Shaping a nanobody against a TerB family tellurite resistance protein

A largely helical surface that mixes greasy side chains with charged ones poses a chemical problem: a binder must cover the hydrocarbon without stranding the charges away from water. Such was the site on this target, a TerB family tellurite resistance protein from Myxococcales, or possibly one domain of it. No binder here was made or assayed; all structures and binding effects were predicted.

Target sequence: MSNDNSLVDALAFLYVTFGQATDGTLTADEMRTLAEKLGKRAPELSLEQLGQVLRSTVTAYKGVGSREEKIERAQQHAAVLRDSVDEGMRQAIINDLSAIAAADGEVSDQEQAFIARTAQTLGVALPS

Starting nanobody: QVQLVESGGGSAQPGGSLRLSCAVSGSSFLTYTMGWFRQAPGKQRELVARINIGTGITNYADSVKGRFTISRDNGWNTVYLQSNSLKPEDSAVYYCNVKVLRLEDLGPEDYWGQGTQVTVSS

Predicted structure:
């Protein structure tokens, strides 16, 4: 919609792509963790705004064609975030992805690979 | 489906204290904010205190600042309103309010408790 939410939209797309592209379906626990982390990174959002961002993001994500295109679009958003936020926020983003991955107790190889690629794009170290 | 359990209302003398609690349970939602509103006879329902469950950021009505404290448990399902230095003008029905994001359709939803009376005698 407007450009004044572009960082939130980029963050939301990155997080939704992570949950969907790695196993094809967001679990309830993953969605809860994702929504919690997004709300924490954008505390100025009302609940209505958080819901709208998430709904719009899921719709946009489903409108992208292949899984590879979805992942590439997510990395484009990661690059925007790299250029727009400080290192502390970039590290927080990687920590959020790790928390979302761990929400159901196991972190798959695909999730690890996505986190590693995103850390490279953001220019930050992987969590130990 | 969201379920609310309120407790802690009753009577107090001026200067006294009461502690209200509100617990939310259920599945398939993210609890976003929890808090308390109150309504005295003939008046509009007004915010008393609210907490964002994820961030811990609180809001208070000016009339209760310094006297009331909202807090949450570590599980983020229960909030407490510690109501100190009570005054007769604090007498009202207190309603728990919970705002959630439904996980199935990512829509917002409000829930309200049945209300509990707080009466501060003069």
């Amino acid at each position: 919609m407007s450009n004044d939410n572009s960082l939130v939209d980029a963050l939301a797309f990155l997080y939704v792509t992570f949950g969907q592209a790695t196993d094809g379906t967001l679990t309830a626990d993953e969605m809860r963790t994702l929504a919690e982390k997004l709300g924490k990174r954008a505390p100025e959002l009302s609940l209505e705004q958080l819901g709208q961002v998430l709904r719009s993001t899921v719709t946009a994500y489903k409108g992208v064609g292949s899984r590879e295109e979805k992942i590439e679009r997510a990395q484009q958003h990661a690059a925007v975030l790299r250029d727009s936020v400080d290192e502390g926020m970039r590290q927080a983003i990687i920590n959020d992805l790790s928390a979302i991955a761990a929400a159901d107790g196991e972190v798959s190889d695909q999730e690890q690979a996505f986190i590693a690629r995103t850390a490279q794009t953001l220019g930050v170290a992987l969590p130990s | 489906q969201v379920q609310l359990v309120e407790s802690g209302g009753g009577s107090a003398q001026p200067g006294g204290s009461l502690r209200l609690s509100c617990a939310v349970s259920g599945s398939s939602f993210l609890t976003y904010t929890m808090g308390w509103f109150r309504q005295a006879p003939g008046k509009q329902r007004e915010l008393v205190a609210r907490i964002n469950i994820g961030t811990g950021i609180t809001n208070y009505a000016d009339s209760v600042k310094g006297r009331f404290t909202i807090s949450r448990d570590n599980g983020w399902n229960t909030v407490y309103l510690q109501s100190n230095s009570l005054k007769p003008e604090d007498s009202a029905v207190y309603y728990c309010n919970v705002k959630v994001l439904r996980l199935e359709d990512l829509g917002p939803e409000d829930y309200w408790g049945q209300g509990t009376q707080v009466t501060v005698s003069s």

Residues are numbered sequentially along each chain, without an antibody numbering scheme. A script chose the changes, applying each round's set to the parent, the best design up to then. Every change was in the nanobody's binding loops, CDR1, CDR2 and CDR3.

Round 1. Phe29Ser/Asp105Met replaced a CDR1 residue whose backbone hydrogen-bonded to target Arg32 and a CDR3 residue that grazed target Arg55. The predicted effect was negative, and the starting design remained the parent. The variant could not be placed reliably on the target. Serine keeps the backbone groups, so the old contacts offered no ready explanation.

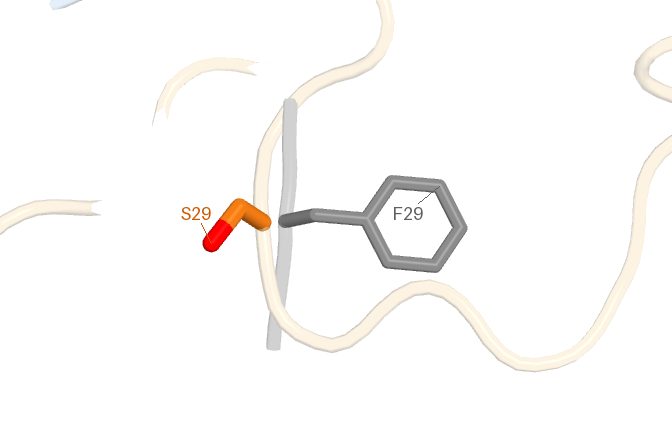
Phe29Ser overlaid on the parent's pose, with no target residue near enough to draw; close-ups show old side chains in gray, new ones in orange and target residues in blue. The close-ups each come from a single predicted structure, whose polar contacts are dashed; only those that persist from model to model count as bonds in the text.

Round 2. Phe29Met/Tyr32Phe/Lys99Arg/Leu103Glu altered both loops. Besides the Phe29 bond, nanobody Tyr32 had hydrogen-bonded to the target's Leu45 backbone and lain against its Ser46, Leu47 and Leu50. Lys99 had brushed target Leu47, and Leu103 had rested on target Met31 and Arg32. A predicted loss followed, with no dependable pose. Removing the tyrosine hydroxyl or putting a charge beside methionine may have contributed.

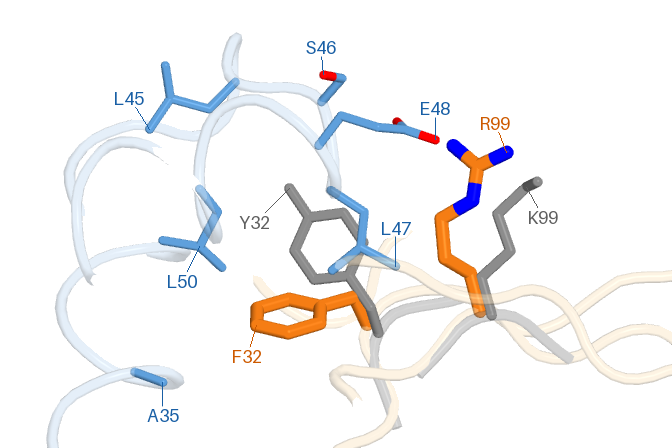
Tyr32Phe and Lys99Arg on the parent's pose, with target Leu45, Ser46, Leu47, Glu48 and Leu50.

Round 3. Phe29Asp/Tyr32Trp/Leu103Asp/Leu106Asp revisited three of those positions and added Leu106, which packed against target Met31, Leu54 and Arg55 and hydrogen-bonded to Arg55 through its backbone. The predicted effect was negative. The binding geometry was uncertain, but aspartate is costly to bury and probably replaced leucine poorly, even near arginines.

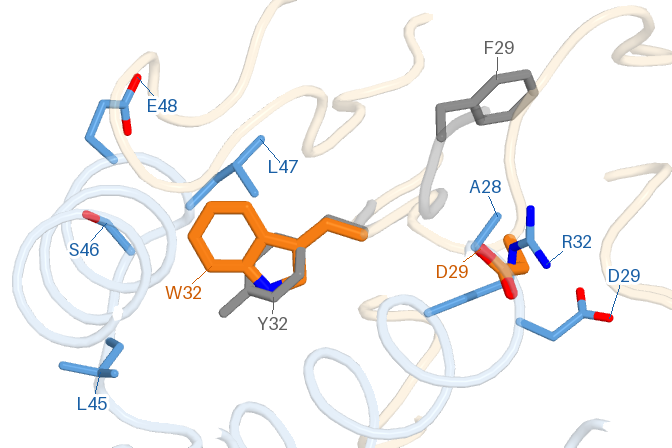
Tyr32Trp and Phe29Asp on the parent's pose, with target Ala28, Arg32, Leu45 and Leu47.

Round 4. Ser28Met/Leu101Val changed a CDR1 serine at the fringe of target Arg32 and a CDR3 leucine lying on target Leu47. The pair brought a predicted loss and no trustworthy placement. Valine is hydrophobic but shorter than leucine, so it may have lacked the reach.

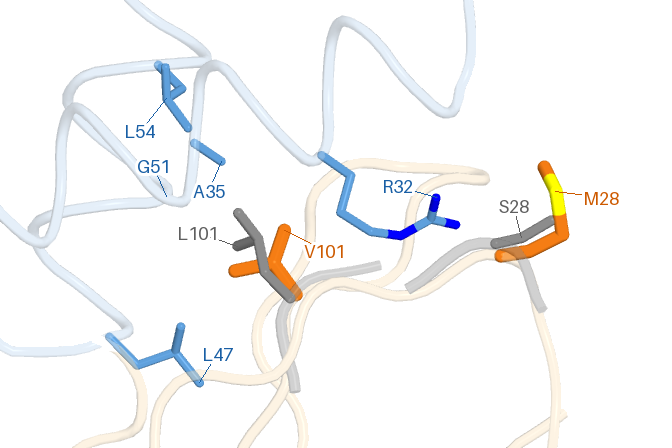
Leu101Val and Ser28Met on the parent's pose, with target Arg32, Ala35, Leu47 and Leu54.

Round 5. Ser28Asp/Tyr32Phe/Val100Trp/Leu103Val combined two peripheral positions, Ser28 near target Arg32 and Val100 near target Leu47, with the more engaged Tyr32 and Leu103. The predicted effect was again negative. Without a reliable pose, the missing hydroxyl, bulky tryptophan and shortened side chain at 103 all remained suspects.

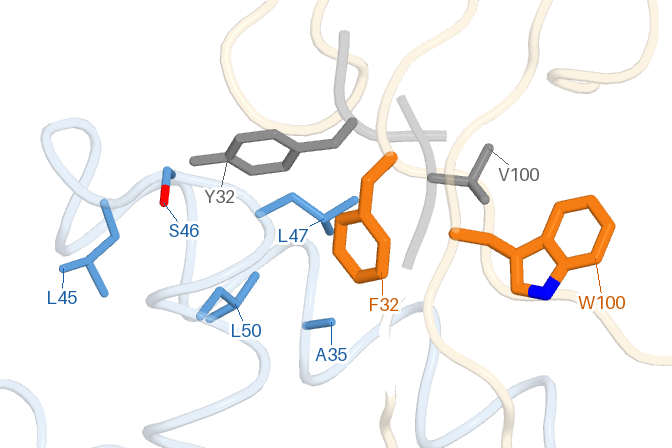
Tyr32Phe and Val100Trp with target Ala35, Leu45, Ser46, Leu47 and Leu50.

Round 6. Tyr32Arg/Leu101Asp/Leu103Asp/Gly107Asn replaced the tyrosine and leucine on target Leu47, the leucine on target Met31 and Arg32, and a glycine skimming target Arg55. This was a predicted loss, and no convincing complex emerged. Charged groups plausibly suited the hydrocarbon of Leu47 and Met31 poorly.

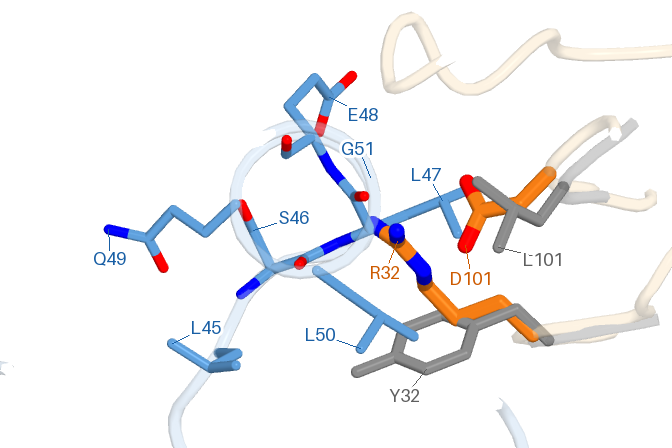
Tyr32Arg and Leu101Asp on the parent's pose, with target Leu45, Leu47, Glu48 and Leu50.

Round 7. Lys99Leu/Glu104Gly changed CDR3 residues with little direct involvement: Lys99 only brushed target Leu47, and Glu104 had no consistent partner. The predicted effect was negative, with the pose unresolved. The contacts did not explain this, although glycine can loosen a loop.

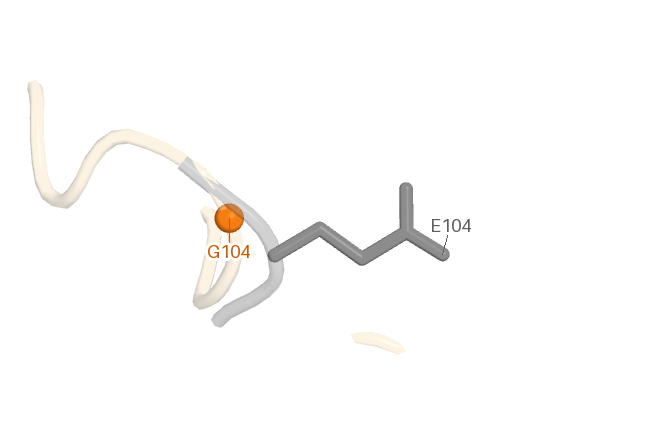
Glu104Gly on the parent's pose, with no target residue near enough to draw.

Round 8. Val100Pro/Leu106Phe altered the valine at the edge of target Leu47 and the leucine against target Met31, Leu54 and Arg55. The result was a predicted loss, with no credible pose. Proline restricts the backbone and removes an amide hydrogen, which might have disturbed CDR3, but the two changes were not separated.

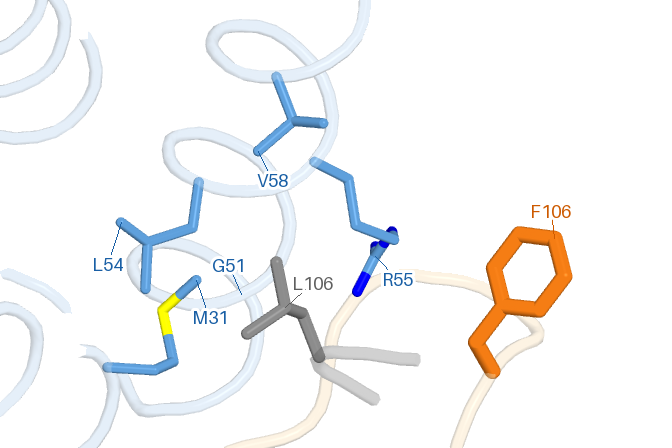
Leu106Phe on the parent's pose, with target Met31, Gly51, Leu54, Arg55 and Val58.

Round 9. Phe29Trp/Leu101Val enlarged the residue whose backbone bonded to target Arg32 and trimmed the one on target Leu47. The predicted effect was negative, leaving the starting design as parent. Placement was again unreliable. Sharing Leu101Val with round 4 cast suspicion on the valine, though it never appeared alone.

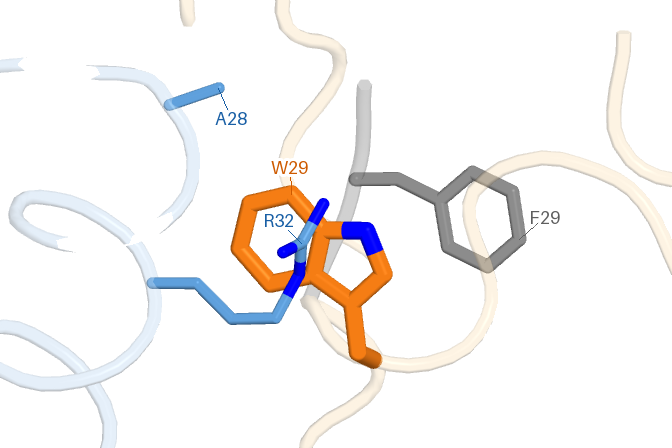
Phe29Trp on the parent's pose, with target Ala28 and Arg32.

Round 10. Leu106Phe/Pro108Val replaced the leucine on target Met31, Leu54 and Arg55 and a CDR3 proline on target Leu47. A large predicted gain made this the new parent. Phe106 kept leucine's contacts, including the backbone bond, and reached target Gly51 and Val58, while Val108 covered target Leu47 and Glu48. Nanobody Thr33 and Lys99 settled against Leu47, Leu30 traded target Glu36 for Met31, and Tyr32 lost its Leu45 bond and Ser46 contact. Glycine leaves a hollow on a helix, which the ring probably filled. Yet the same ring had appeared in round 8, so its value apparently depended on the surrounding loop.

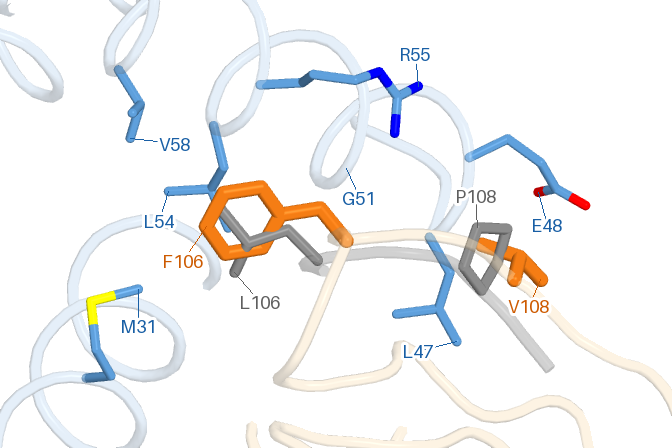
Leu106Phe and Pro108Val with target Met31, Leu47, Glu48, Gly51, Leu54, Arg55 and Val58.

Round 11. Leu30Lys/Phe106Leu changed a CDR1 leucine lying on target Met31, Arg32 and Ala35 and removed the ring spanning target Met31 to Val58. The predicted effect was strongly negative. Leu106 fell short of Gly51 and Val58, and Lys30 only skimmed target Arg32 and Glu36. Nanobody Phe29 lost its backbone bond, and Thr33 and Lys99 their packing on Leu47. Reduced hydrophobic coverage was a likely cause, though either change could have been responsible.

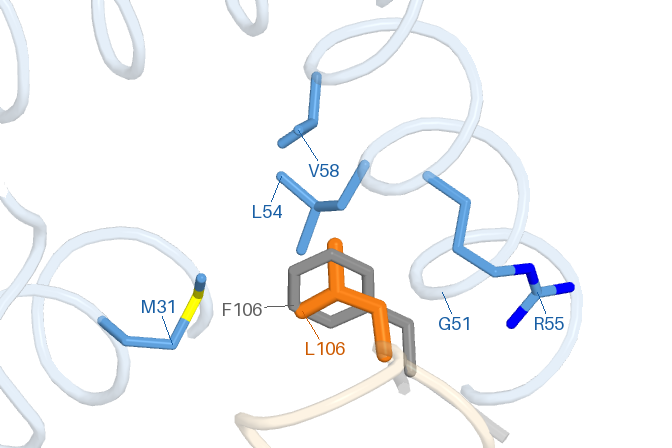
Phe106Leu with target Met31, Gly51, Leu54, Arg55 and Val58.

Round 12. Leu30Gly/Thr31Val/Asn52Arg/Ile53Ser extended the changes into CDR2. Leu30 had covered target Met31, Arg32 and Ala35; Thr31 and Asn52 had grazed target Leu47; Ile53 had no stable contact. The set gave a predicted gain and became the parent. Val31 packed against target Ala35, Leu47 and Leu50, while Arg52 lay on Leu47 and hydrogen-bonded to the target's Leu45 backbone. Gly30 made only glancing contact and Ser53 no steady one; nanobody Leu103 gained packing on Arg32, and Thr33 lost it on Leu47. Swapping threonine's hydroxyl for a methyl, together with arginine's reach, may have outweighed the missing leucine.

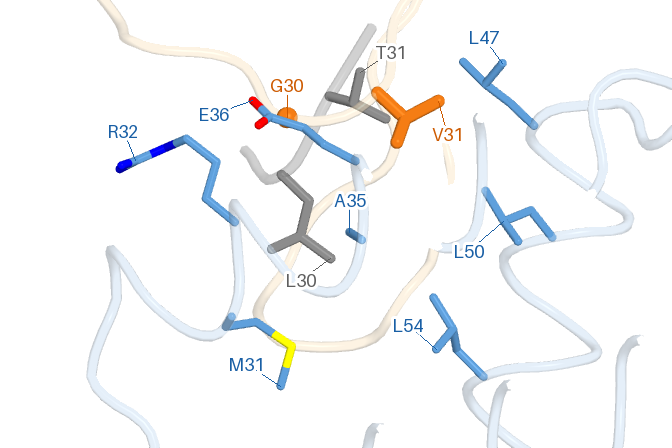
Leu30Gly and Thr31Val with target Met31, Arg32, Ala35, Glu36, Leu47 and Leu50.

Round 13. Glu104Asp/Gly107Glu changed a CDR3 residue without a steady partner and the glycine beside target Arg55. The predicted effect was about neutral, so the parent was kept. Glu107 formed a salt bridge with Arg55, while Asp104 remained unengaged. An exposed ion pair often barely repays the water it displaces, which may have been the case here.

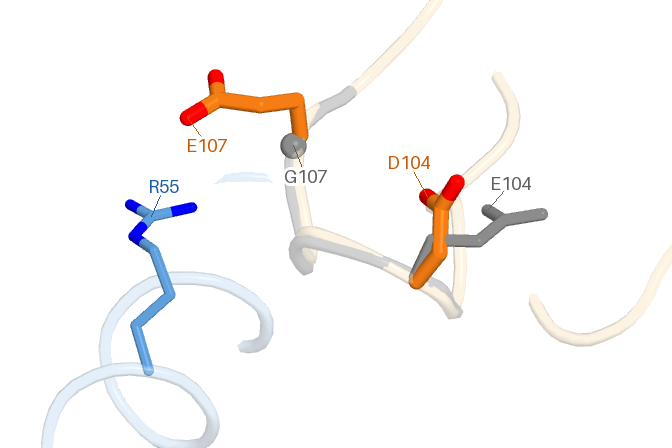
Gly107Glu and Glu104Asp with target Arg55.

Round 14. Gly30Ala/Val31Thr/Thr33Ile/Lys99Ala included two lightly engaged residues, Gly30 near target Arg32 and Glu36 and Thr33 near target Leu47. Val31 had covered target Ala35, Leu47 and Leu50, and Lys99 in this parent lay on Leu47 and formed a salt bridge with target Glu48. A large predicted loss resulted. Thr31 and Ala99 made only faint contacts, Ala30 stayed peripheral, and nanobody Arg52 lost its Leu47 packing. Ile33 gained Leu47 and the Asp105 backbone bonded to target Arg55, but these apparently could not replace the valine's packing and the salt bridge.

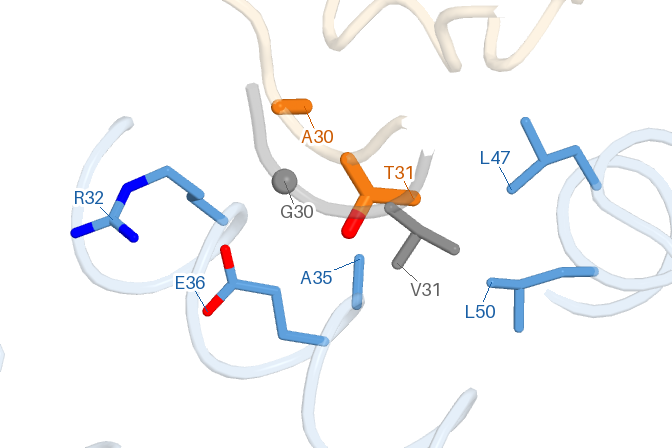
Val31Thr and Gly30Ala with target Arg32, Ala35, Glu36, Leu47 and Leu50.

Round 15. Ser28Glu/Val31Leu/Lys99Phe/Val100Leu altered the same Val31 and Lys99, plus residues bordering target Arg32 and Leu47, respectively. The predicted effect was strongly negative, and the pose shifted. Leu31 touched target Arg32 in place of Leu50, Phe99 met Leu47 and Glu48 without a salt bridge, and Glu28 and Leu100 found no steady partners. Phe106 left target Gly51, and Val108 left Leu47 and Glu48. The bulkier side chains may have pushed the loops out of register.

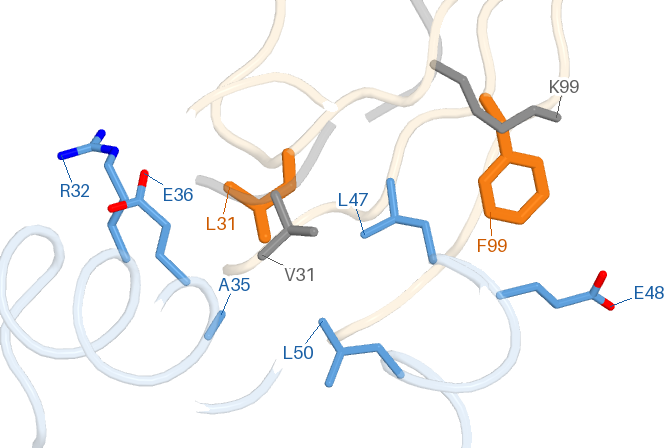
Val31Leu and Lys99Phe with target Arg32, Ala35, Leu47, Glu48 and Leu50.

Round 16. Leu101Ser/Phe106Trp replaced a leucine that now rested on target Leu50 and the ring over target Met31, Gly51, Leu54, Arg55 and Val58. The predicted loss was large, and the variant had no reliable placement. Serine may have left Leu50 uncovered, or tryptophan may have been too broad.

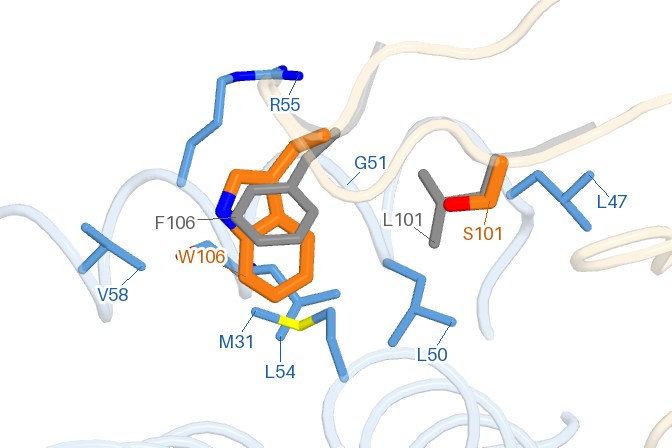
Phe106Trp and Leu101Ser on the parent's pose, with target Met31, Leu50, Gly51, Leu54 and Val58.

Round 17. Ser28Gly/Ile57Phe/Leu101Asp/Phe106Leu changed residues grazing target Arg32 and Pro43, the leucine on target Leu50, and the ring over target Gly51. The predicted effect was strongly negative, with no dependable pose. A charge facing Leu50 and a smaller side chain at 106 were plausible causes, though neither was isolated.

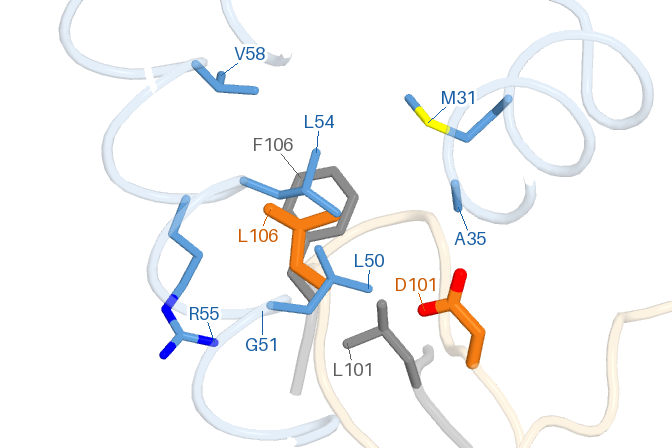
Phe106Leu and Leu101Asp on the parent's pose, with target Met31, Leu50, Gly51, Leu54 and Val58.

The best design was that of round 12, carrying Leu30Gly/Thr31Val/Asn52Arg/Ile53Ser/Leu106Phe/Pro108Val. It represented a large predicted gain over the start, although its modelled interface was only moderately certain.

Final nanobody: QVQLVESGGGSAQPGGSLRLSCAVSGSSFGVYTMGWFRQAPGKQRELVARIRSGTGITNYADSVKGRFTISRDNGWNTVYLQSNSLKPEDSAVYYCNVKVLRLEDFGVEDYWGQGTQVTVSS

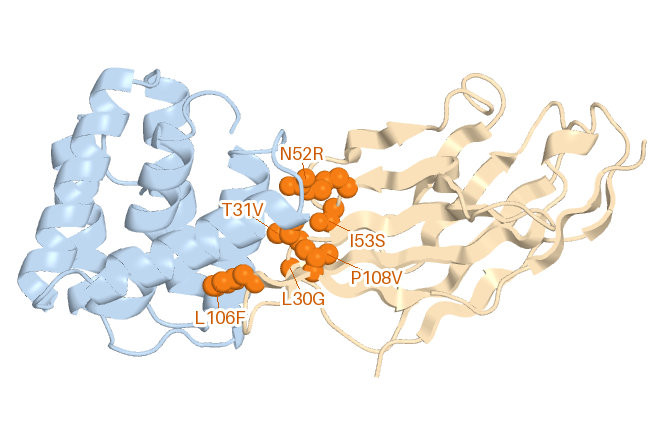
The final complex, with the target in pale blue, the nanobody in pale orange and side chains that differ from the start as orange spheres.

Because changes always came in groups, the preferences at individual positions remain inferences. The predictions favored fitted hydrophobic coverage. Nanobody Phe106 spanned target Met31, Gly51, Leu54, Arg55 and Val58, with its backbone bonded to Arg55. Compact valines suited position 31, against target Ala35, Leu47 and Leu50, and position 108, against target Leu47 and Glu48. Leucines at 101 and 103 covered target Leu50 and the Met31–Arg32 pair, respectively, while Thr55 rested on target Pro43.

The favored charged residues did two jobs: nanobody Arg52 and Lys99 both packed on target Leu47 while pairing with the target's Leu45 backbone and Glu48, respectively. An added salt bridge to Arg55 brought no evident predicted benefit. The predictions argued against shorter or acidic replacements for the CDR3 leucines, threonine or leucine at 31, loss of Lys99, and exchanging Phe106 for either leucine or tryptophan.